Interviewer: The surface this 77-residue minibinder covers is a patch of strands and loops on an EfeO-type cupredoxin-like domain-containing protein from Alphaproteobacteria.

The target sequence is: MPCSTLFRACLPGTVLAWATGATITGAFAAELTFDFHIERGRVMESTQVIRINQGDDVKLRWHTDRSIILHLHGYDIERKIEPGTVGVMEFVAYATGRFLVEVHGSSGIGGHSHGEAPLVRIEVYP

The starting binder, our first incumbent, is: QEGEVDYEAAKENLSIIIKNFLKRGKPEYLIKETAYIVEKNGKTAEVPFDQLDFENLSLEELEELMIEEVKKAVAAL

Modelled complex:
């Protein structure tokens, strides 16, 4: 409703540089593994915020005391984790930003569980 | 020297993030909690996605708006 801003479709066509600008980094990626232990819907404070660099190969390993579904937003990774197993999310951190991991489904069952705090914040730096 | 932000790469990454939000619908609380991070000369800024009108704008329009916000954030660094 409030976005009455006139969008101008007449952006000058930037020459399409379908550039593989990613190759310009020449940088090397780190391979990182983080272990999380989820108890009563929370992880240890030391793993509540994870800071990584763009391009890193990341593996998140999840241990849980109950069956849950986790969702890493932004990268759109969803994984069901069962007690007694190790759930794994793997990705290359191609986009920089602040991204949340939340327990999916805990908000809609048996009441109004809309207040679940984010489980983990992943910060990807350039 | 080398301190320039690669806006073409940024736009590509923003496109991926925006596509993922569009695919999942518009979970407004998640959009407010997610942000793009940009750096210049060792300083960082966060650019949230909450100014985007996912219901009424095309992917290309959303990308252009976010890249403009990134440029403004870089200029303030």
């Amino acid at each position: 409703m409030p976005c009455s801003t006139l969008f101008r479709a007449c952006l000058p066509g930037t020459v399409l540089a379908w550039a593989t600008g990613a190759t310009i980094t020449g940088a090397f990626a780190a391979e990182l593994t983080f272990d999380f232990h989820i108890e009563r819907g929370r992880v240890m404070e030391s793993t509540q915020v994870i800071r990584i660099n763009q391009g890193d190969d990341v593996k998140l390993r999840w241990h849980t005391d109950r069956s849950i579904i986790l969702h890493l937003h932004g990268y759109d990774i969803e994984r069901k984790i069962e007690p007694g197993t190790v759930g794994v999310m793997e990705f290359v951190a191609y986009a920089t930003g602040r991204f949340l991991v939340e327990v999916h489904g805990s908000s809609g069952i048996g009441g109004h569980s809309h207040g679940e705090a984010p489980l983990v914040r992943i910060e990807v730096y350039p | 020297q080398e301190g320039e932000v690669d806006y073409e790469a940024a736009k590509e990454n923003l496109s991926i993030i925006i596509k993922n939000f569009l695919k999942r619908g518009k979970p407004e609380y998640l959009i407010k909690e997610t942000a793009y991070i940009v750096e210049k000369n060792g300083k960082t800024a966060e650019v949230p996605f909450d100014q985007l009108d996912f219901e009424n704008l095309s992917l290309e329009e959303l990308e252009e708006l976010m890249i403009e916000e990134v440029k403004k954030a870089v200029a303030a660094l």

Designer: The binder meets that patch with its first helix, a loop and two strands. Every structure and outcome here is predicted, and none is measured.

Interviewer: The first round is Ile16Arg, where the binder's first helix rests against target Tyr94. With this mutation, would it hold on more firmly?

Designer: No, less firmly, by prediction. No reliable bound pose emerges, but arginine may cover the aromatic ring less well in this setting.

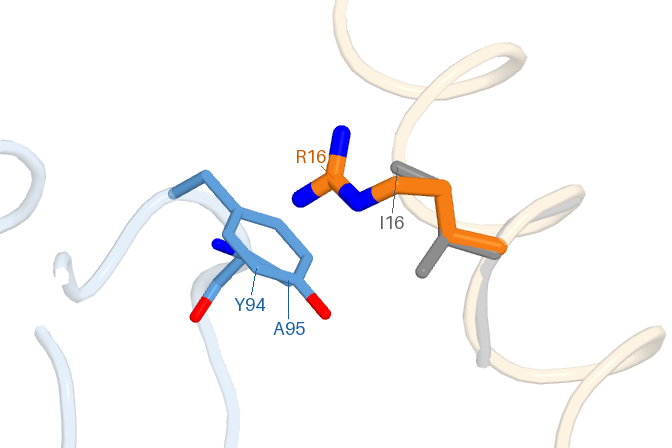
Ile16Arg overlaid on the earlier pose near Tyr94 and Ala95, with the old side chain gray, the new orange and target residues blue. Throughout, dashed lines are the polar contacts of just the one model drawn; the text follows the consensus of the predictions, so the two can differ.

Interviewer: Binder Glu33 touches target Leu100 and hydrogen-bonds through its backbone to target Arg98. Binder Glu46 salt-bridges that arginine, while Glu64 has no steady contact. Might Glu33Met, Glu46Leu and Glu64Val make binding poorer?

Designer: Yes, poorer binding is expected, with no dependable pose. Removing negative charge around Arg98 is a plausible cause, though no mutation is isolated.

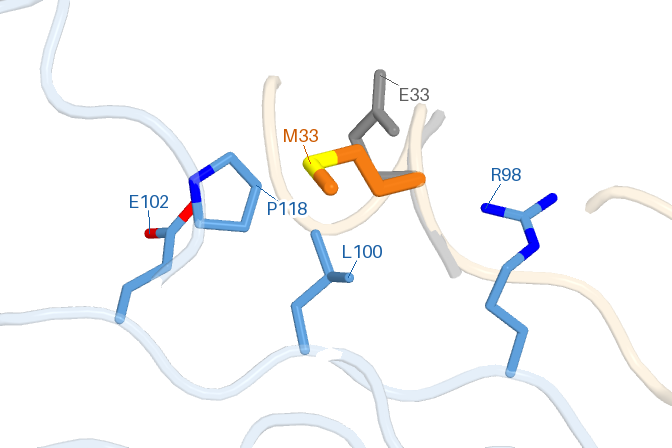
Glu33Met overlaid on the earlier pose near target Arg98 and Leu100.

Interviewer: Predict how Thr34Phe, Ala35Glu and Ile37Leu affect complex formation. Binder Thr34 touches target Phe99, Ala35 pairs backbones with target Arg98, and Ile37 hydrogen-bonds to target Thr96 while lying against Gly97, Tyr125 and Pro126.

Designer: It is predicted to be strongly disfavoured. The binder's placement is uncertain, but the new side chains may disturb the strand pairing.

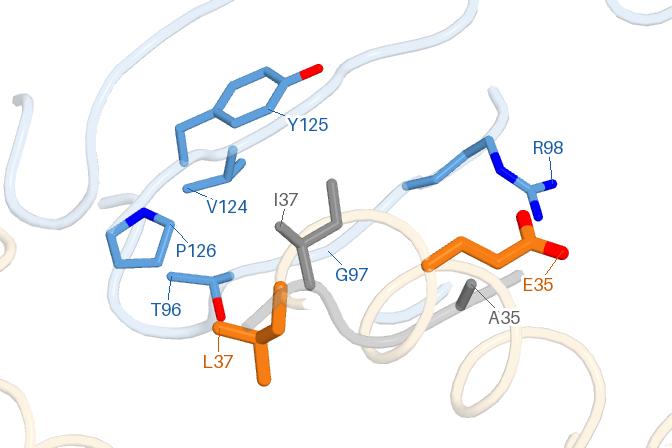
Ile37Leu and Ala35Glu overlaid on the earlier pose near target Thr96, Arg98 and Tyr125.

Interviewer: Would Ala35Asn, Glu39Pro and Thr44Ser strengthen the grip? Beyond the paired Ala35, binder Glu39 meets target Pro126, and Thr44 grazes target Tyr125.

Designer: No, the predicted grip is much weaker, without a settled pose. Proline lacks a backbone NH and could distort the first strand.

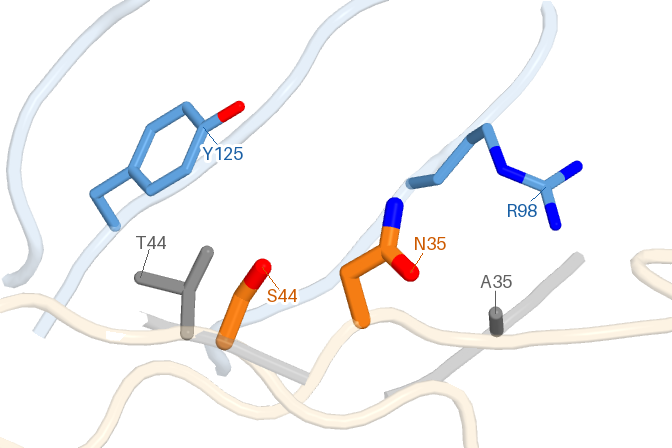
Ala35Asn and Thr44Ser overlaid on the earlier pose near target Arg98 and Tyr125.

Interviewer: With Ala35Asn, Glu39Ser and Thr44Ile at those same contacts, would it hold more firmly?

Designer: No, about as firmly in the model, so the incumbent stays. Asn35 keeps the backbone bond and leans on target Arg98, Ser39 meets target Pro126, and Ile44 rests on target Tyr125. Asn35 is tolerated here, which casts suspicion on the previous round's proline or Ser44.

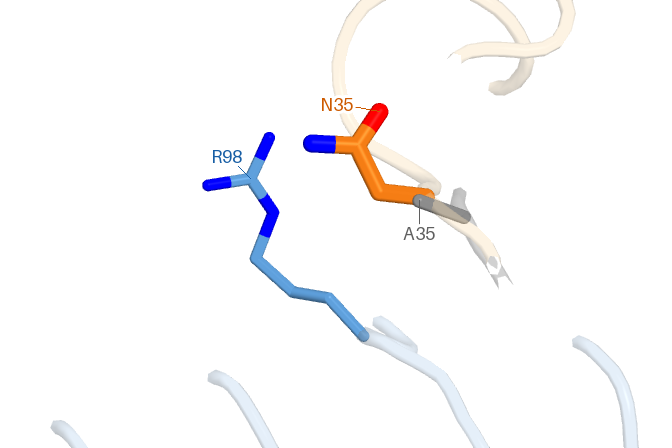
Ala35Asn beside target Arg98.

Interviewer: In the binder's first helix, Ile17 sits against target Ala95 and Phe99. Might Ile17Val bind more poorly?

Designer: Yes, far poorer binding is expected, and no clear pose forms. Valine is one carbon smaller and may leave a gap in this version of the binder.

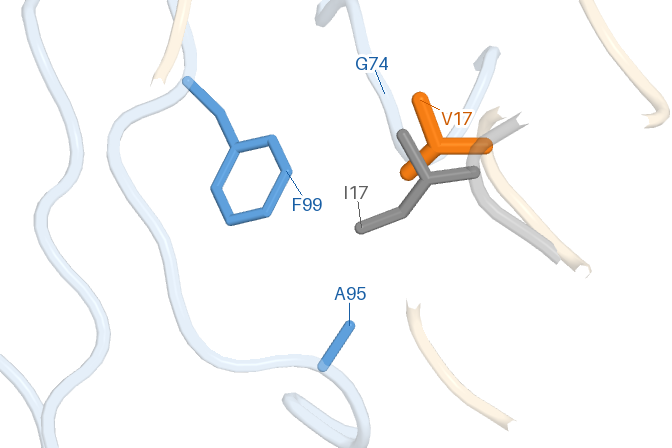
Ile17Val overlaid on the earlier pose near target Ala95 and Phe99.

Interviewer: Predict the effect of Ile16Leu, Tyr29Leu and Glu64Lys. Binder Ile16 touches target Tyr94, loop residue Tyr29 hydrogen-bonds to target Glu102, and Glu64, in the second helix, has no steady partner.

Designer: Complex formation is predicted to be disfavoured, with the placement unresolved. Leucine cannot replace the tyrosine's hydrogen bond, which may contribute.

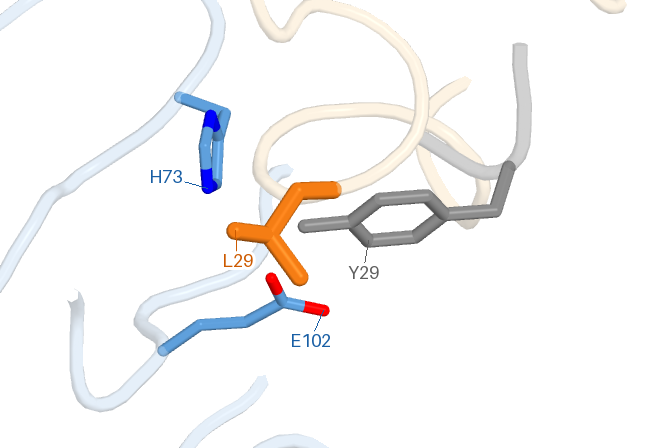
Tyr29Leu overlaid on the earlier pose near target His73 and Glu102.

Interviewer: Binder Glu12, in the first helix, makes no lasting target contact. Would Glu12Tyr strengthen the grip?

Designer: Yes, predicted binding strengthens greatly, and this becomes the incumbent. Tyr12 makes no lasting contact either, but binder Lys26 now hydrogen-bonds to target His71 and touches His73. The effect may be indirect; the contacts don't explain how it arises.

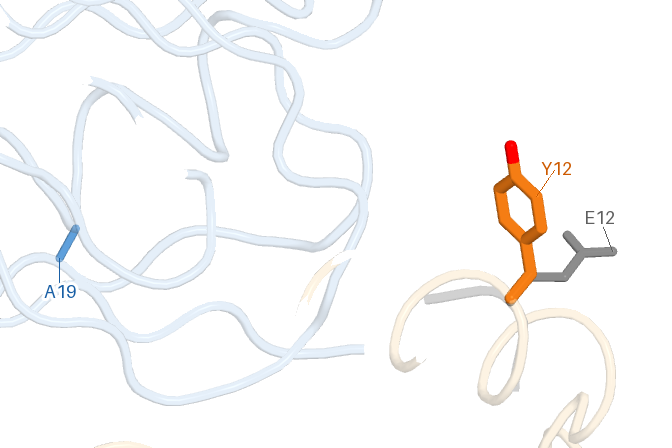
Glu12Tyr shown with target Ala19.

Interviewer: Binder Lys23 salt-bridges target Asp76, Ala35 pairs with target Arg98, and Tyr36 touches target Thr96. With Lys23Arg, Ala35Leu and Tyr36Phe, would the new incumbent hold more firmly?

Designer: No, much less firmly, by prediction, and without a trustworthy pose. Altered salt-bridge geometry, crowding by leucine or the missing hydroxyl could each matter.

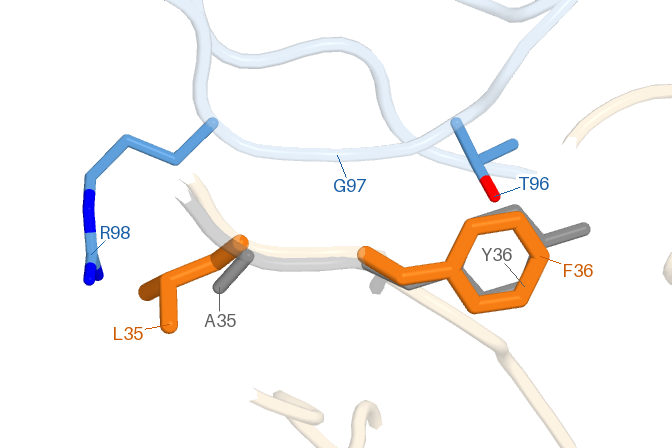
Ala35Leu and Tyr36Phe overlaid on the earlier pose near target Thr96 and Arg98.

Interviewer: Binder Asn13 reaches from the helix to target Tyr94 and Ala95, hydrogen-bonding to the tyrosine's backbone. Might Asn13Leu bind more poorly?

Designer: Yes, much poorer binding is expected. No convincing pose remains, probably because leucine, though similar in size, cannot make that bond.

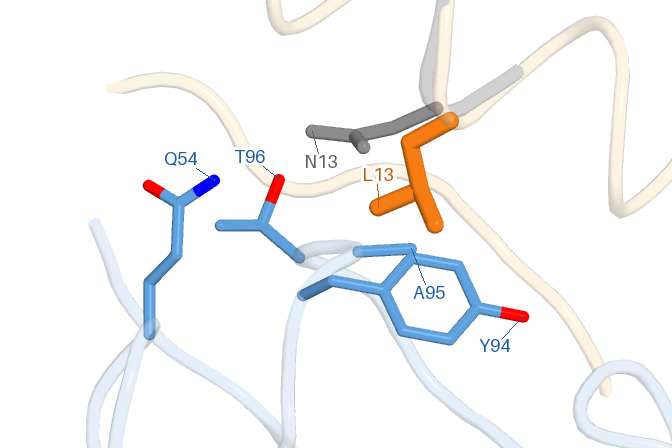
Asn13Leu overlaid on the earlier pose near target Tyr94 and Ala95.

Interviewer: Predict the outcome of Val38Ile, where the binder's first strand just brushes target Pro126.

Designer: Complex formation is predicted to be heavily disfavoured, with no clear placement. So faint a contact doesn't explain that; perhaps the extra carbon disturbs the binder's own packing.

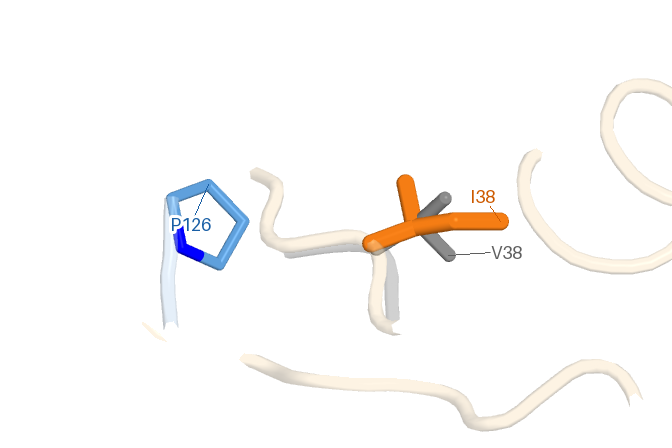
Val38Ile overlaid on the earlier pose near target Pro126.

Interviewer: Would Ile16Arg, Ile17Val and Ile31Ser strengthen the grip? Binder Ile16 touches target Tyr94, Ile17 meets target Gly74, Tyr94, Ala95 and Phe99, and the binder's loop residue Ile31 has no steady contact.

Designer: Yes, modelled binding is far stronger, and all three join Tyr12 in the incumbent. Arg16 lies against target Tyr94, Val17 keeps only Phe99, and Ser31 grazes target Leu100. Binder Lys26 loses its histidine contacts, and Leu30 leaves target Glu102.

Both helix mutations fare badly alone in the starting binder, so context seems decisive. Ser31, Tyr12 or the pairing itself may change how the helix settles, but none is isolated.

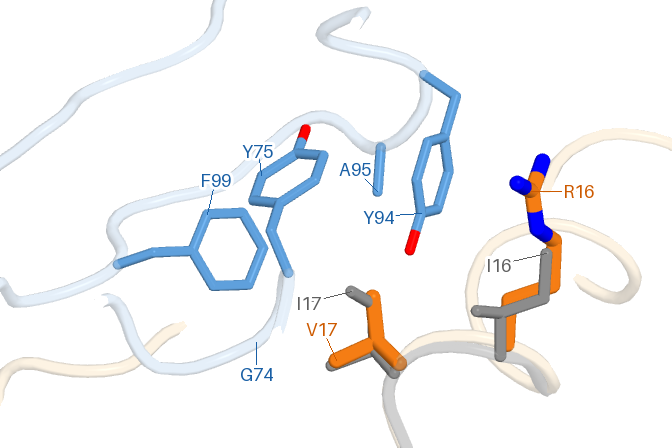
Ile17Val and Ile16Arg near target Tyr94, Ala95 and Phe99.

Interviewer: Binder Glu39 still rests on target Pro126. With Glu39Ile, would the hold be firmer?

Designer: No, it is predicted to be far less firm. Ile39 also touches Pro126, so contacts don't explain it. Pro126 ends the target chain, and this possibly exposed spot may suit polar residues.

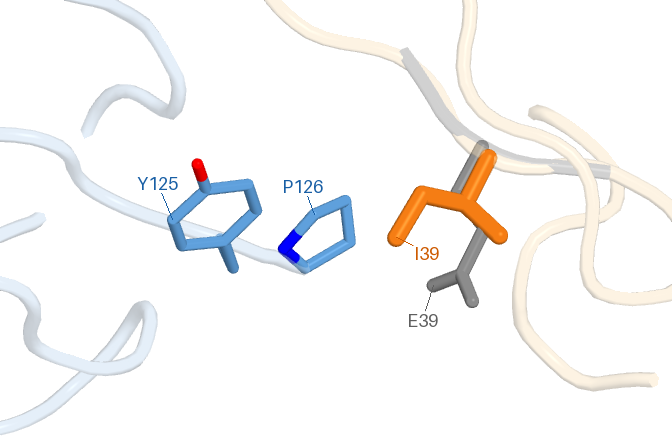
Glu39Ile beside target Tyr125 and Pro126.

Interviewer: Binder Ala35 and Glu46 engage target Arg98, while Ile37 covers target Thr96, Gly97 and Tyr125. Might Ala35Gln, Ile37Asn and Glu46Trp make binding poorer?

Designer: Yes, far poorer binding is expected. Gln35 adds a hydrogen bond to target Arg98, Asn37 adds bonds to target Thr96 and Val124, and Trp46 covers target Gly97, Arg98 and Tyr125. But the pose shifts, and Arg98 loses both the salt bridge and its bond to binder Glu33's backbone. New hydrogen bonds must displace water, so they may not repay those losses.

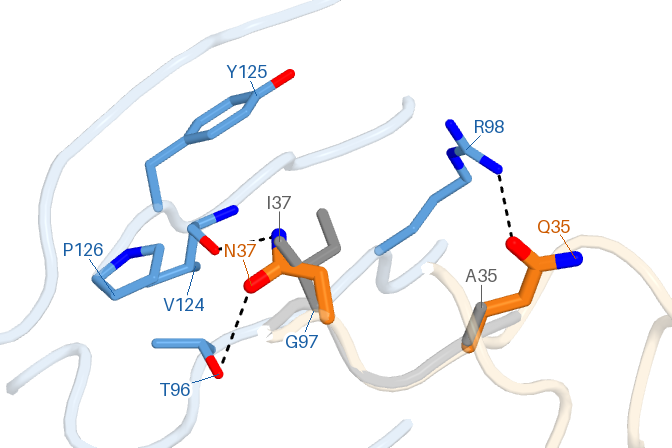
Ile37Asn and Ala35Gln near target Thr96, Arg98 and Val124.

Interviewer: Predict the outcome of Glu39Met, again replacing the glutamate beside target Pro126.

Designer: Complex formation is predicted to be strongly disfavoured, and the pose is uncertain. Flexible methionine and branched isoleucine both suffer, while serine is tolerated in an earlier combination, suggesting that polarity matters more than shape.

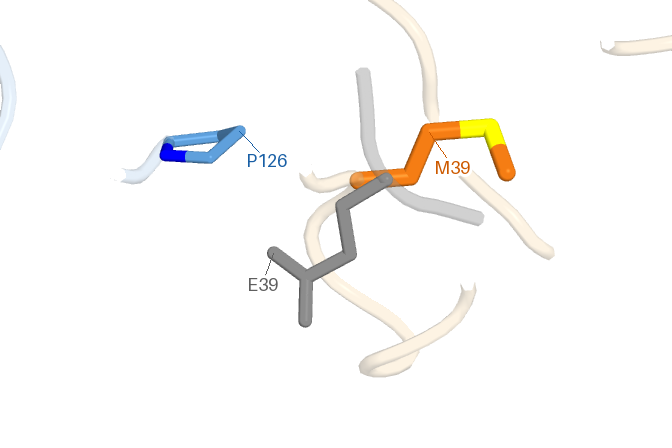
Glu39Met overlaid on the earlier pose near target Pro126.

Interviewer: Would Arg24Tyr, Ile37Thr and Phe49Ile strengthen the grip? Binder Arg24 touches target His71 and salt-bridges Asp76 and Glu78. Binder Ile37 covers target Thr96, Gly97 and Tyr125, and binder Phe49 brushes target Phe99.

Designer: No, the computed grip weakens sharply, leaving no reliable pose. Tyrosine cannot supply those salt bridges, and threonine offers less nonpolar surface, though the blame can't be apportioned.

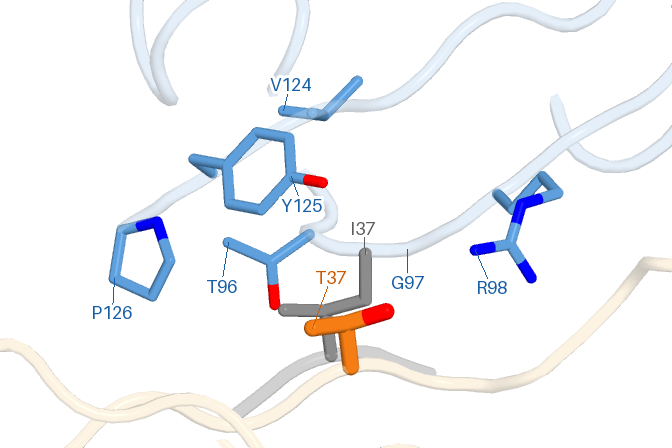
Ile37Thr overlaid on the earlier pose near target Thr96, Gly97 and Tyr125.

Interviewer: Which design comes out best?

Designer: The one carrying Glu12Tyr, Ile16Arg, Ile17Val and Ile31Ser. It is predicted to bind far better than the start, with a confidently modelled interface.

Its sequence is: QEGEVDYEAAKYNLSRVIKNFLKRGKPEYLSKETAYIVEKNGKTAEVPFDQLDFENLSLEELEELMIEEVKKAVAAL

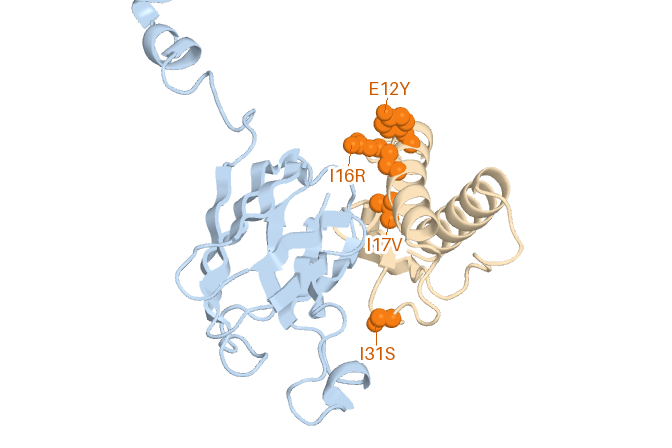
The final complex, with the target pale blue, the binder pale orange and side chains that differ from the start as orange spheres.

Interviewer: What does this target want from a binder?

Designer: The predictions favour a helix that mixes polar anchors with nonpolar packing. Binder Asn13 and Asn20 hydrogen-bond to the target backbone at Tyr94 and Gly74, while the binder's positive Lys23 and Arg24 meet the acidic patch of target Asp76 and Glu78. Binder Val17 and Phe21 cover target Phe99 and His73, and Arg16 lies on target Tyr94. Arg16 and Val17 are favoured together, alongside Tyr12 and Ser31, so they are best kept as a set.

The predictions also favour backbone bonds from binder Ala35 and Ile37 to target Arg98 and Thr96, with acidic binder residues at 33 and 46 for target Arg121 and Arg98. They favour keeping Ile37, Val38 and a polar residue at 39. They argue against leucine at 13, nonpolar side chains at 39, and combinations that trade salt bridges for extra packing.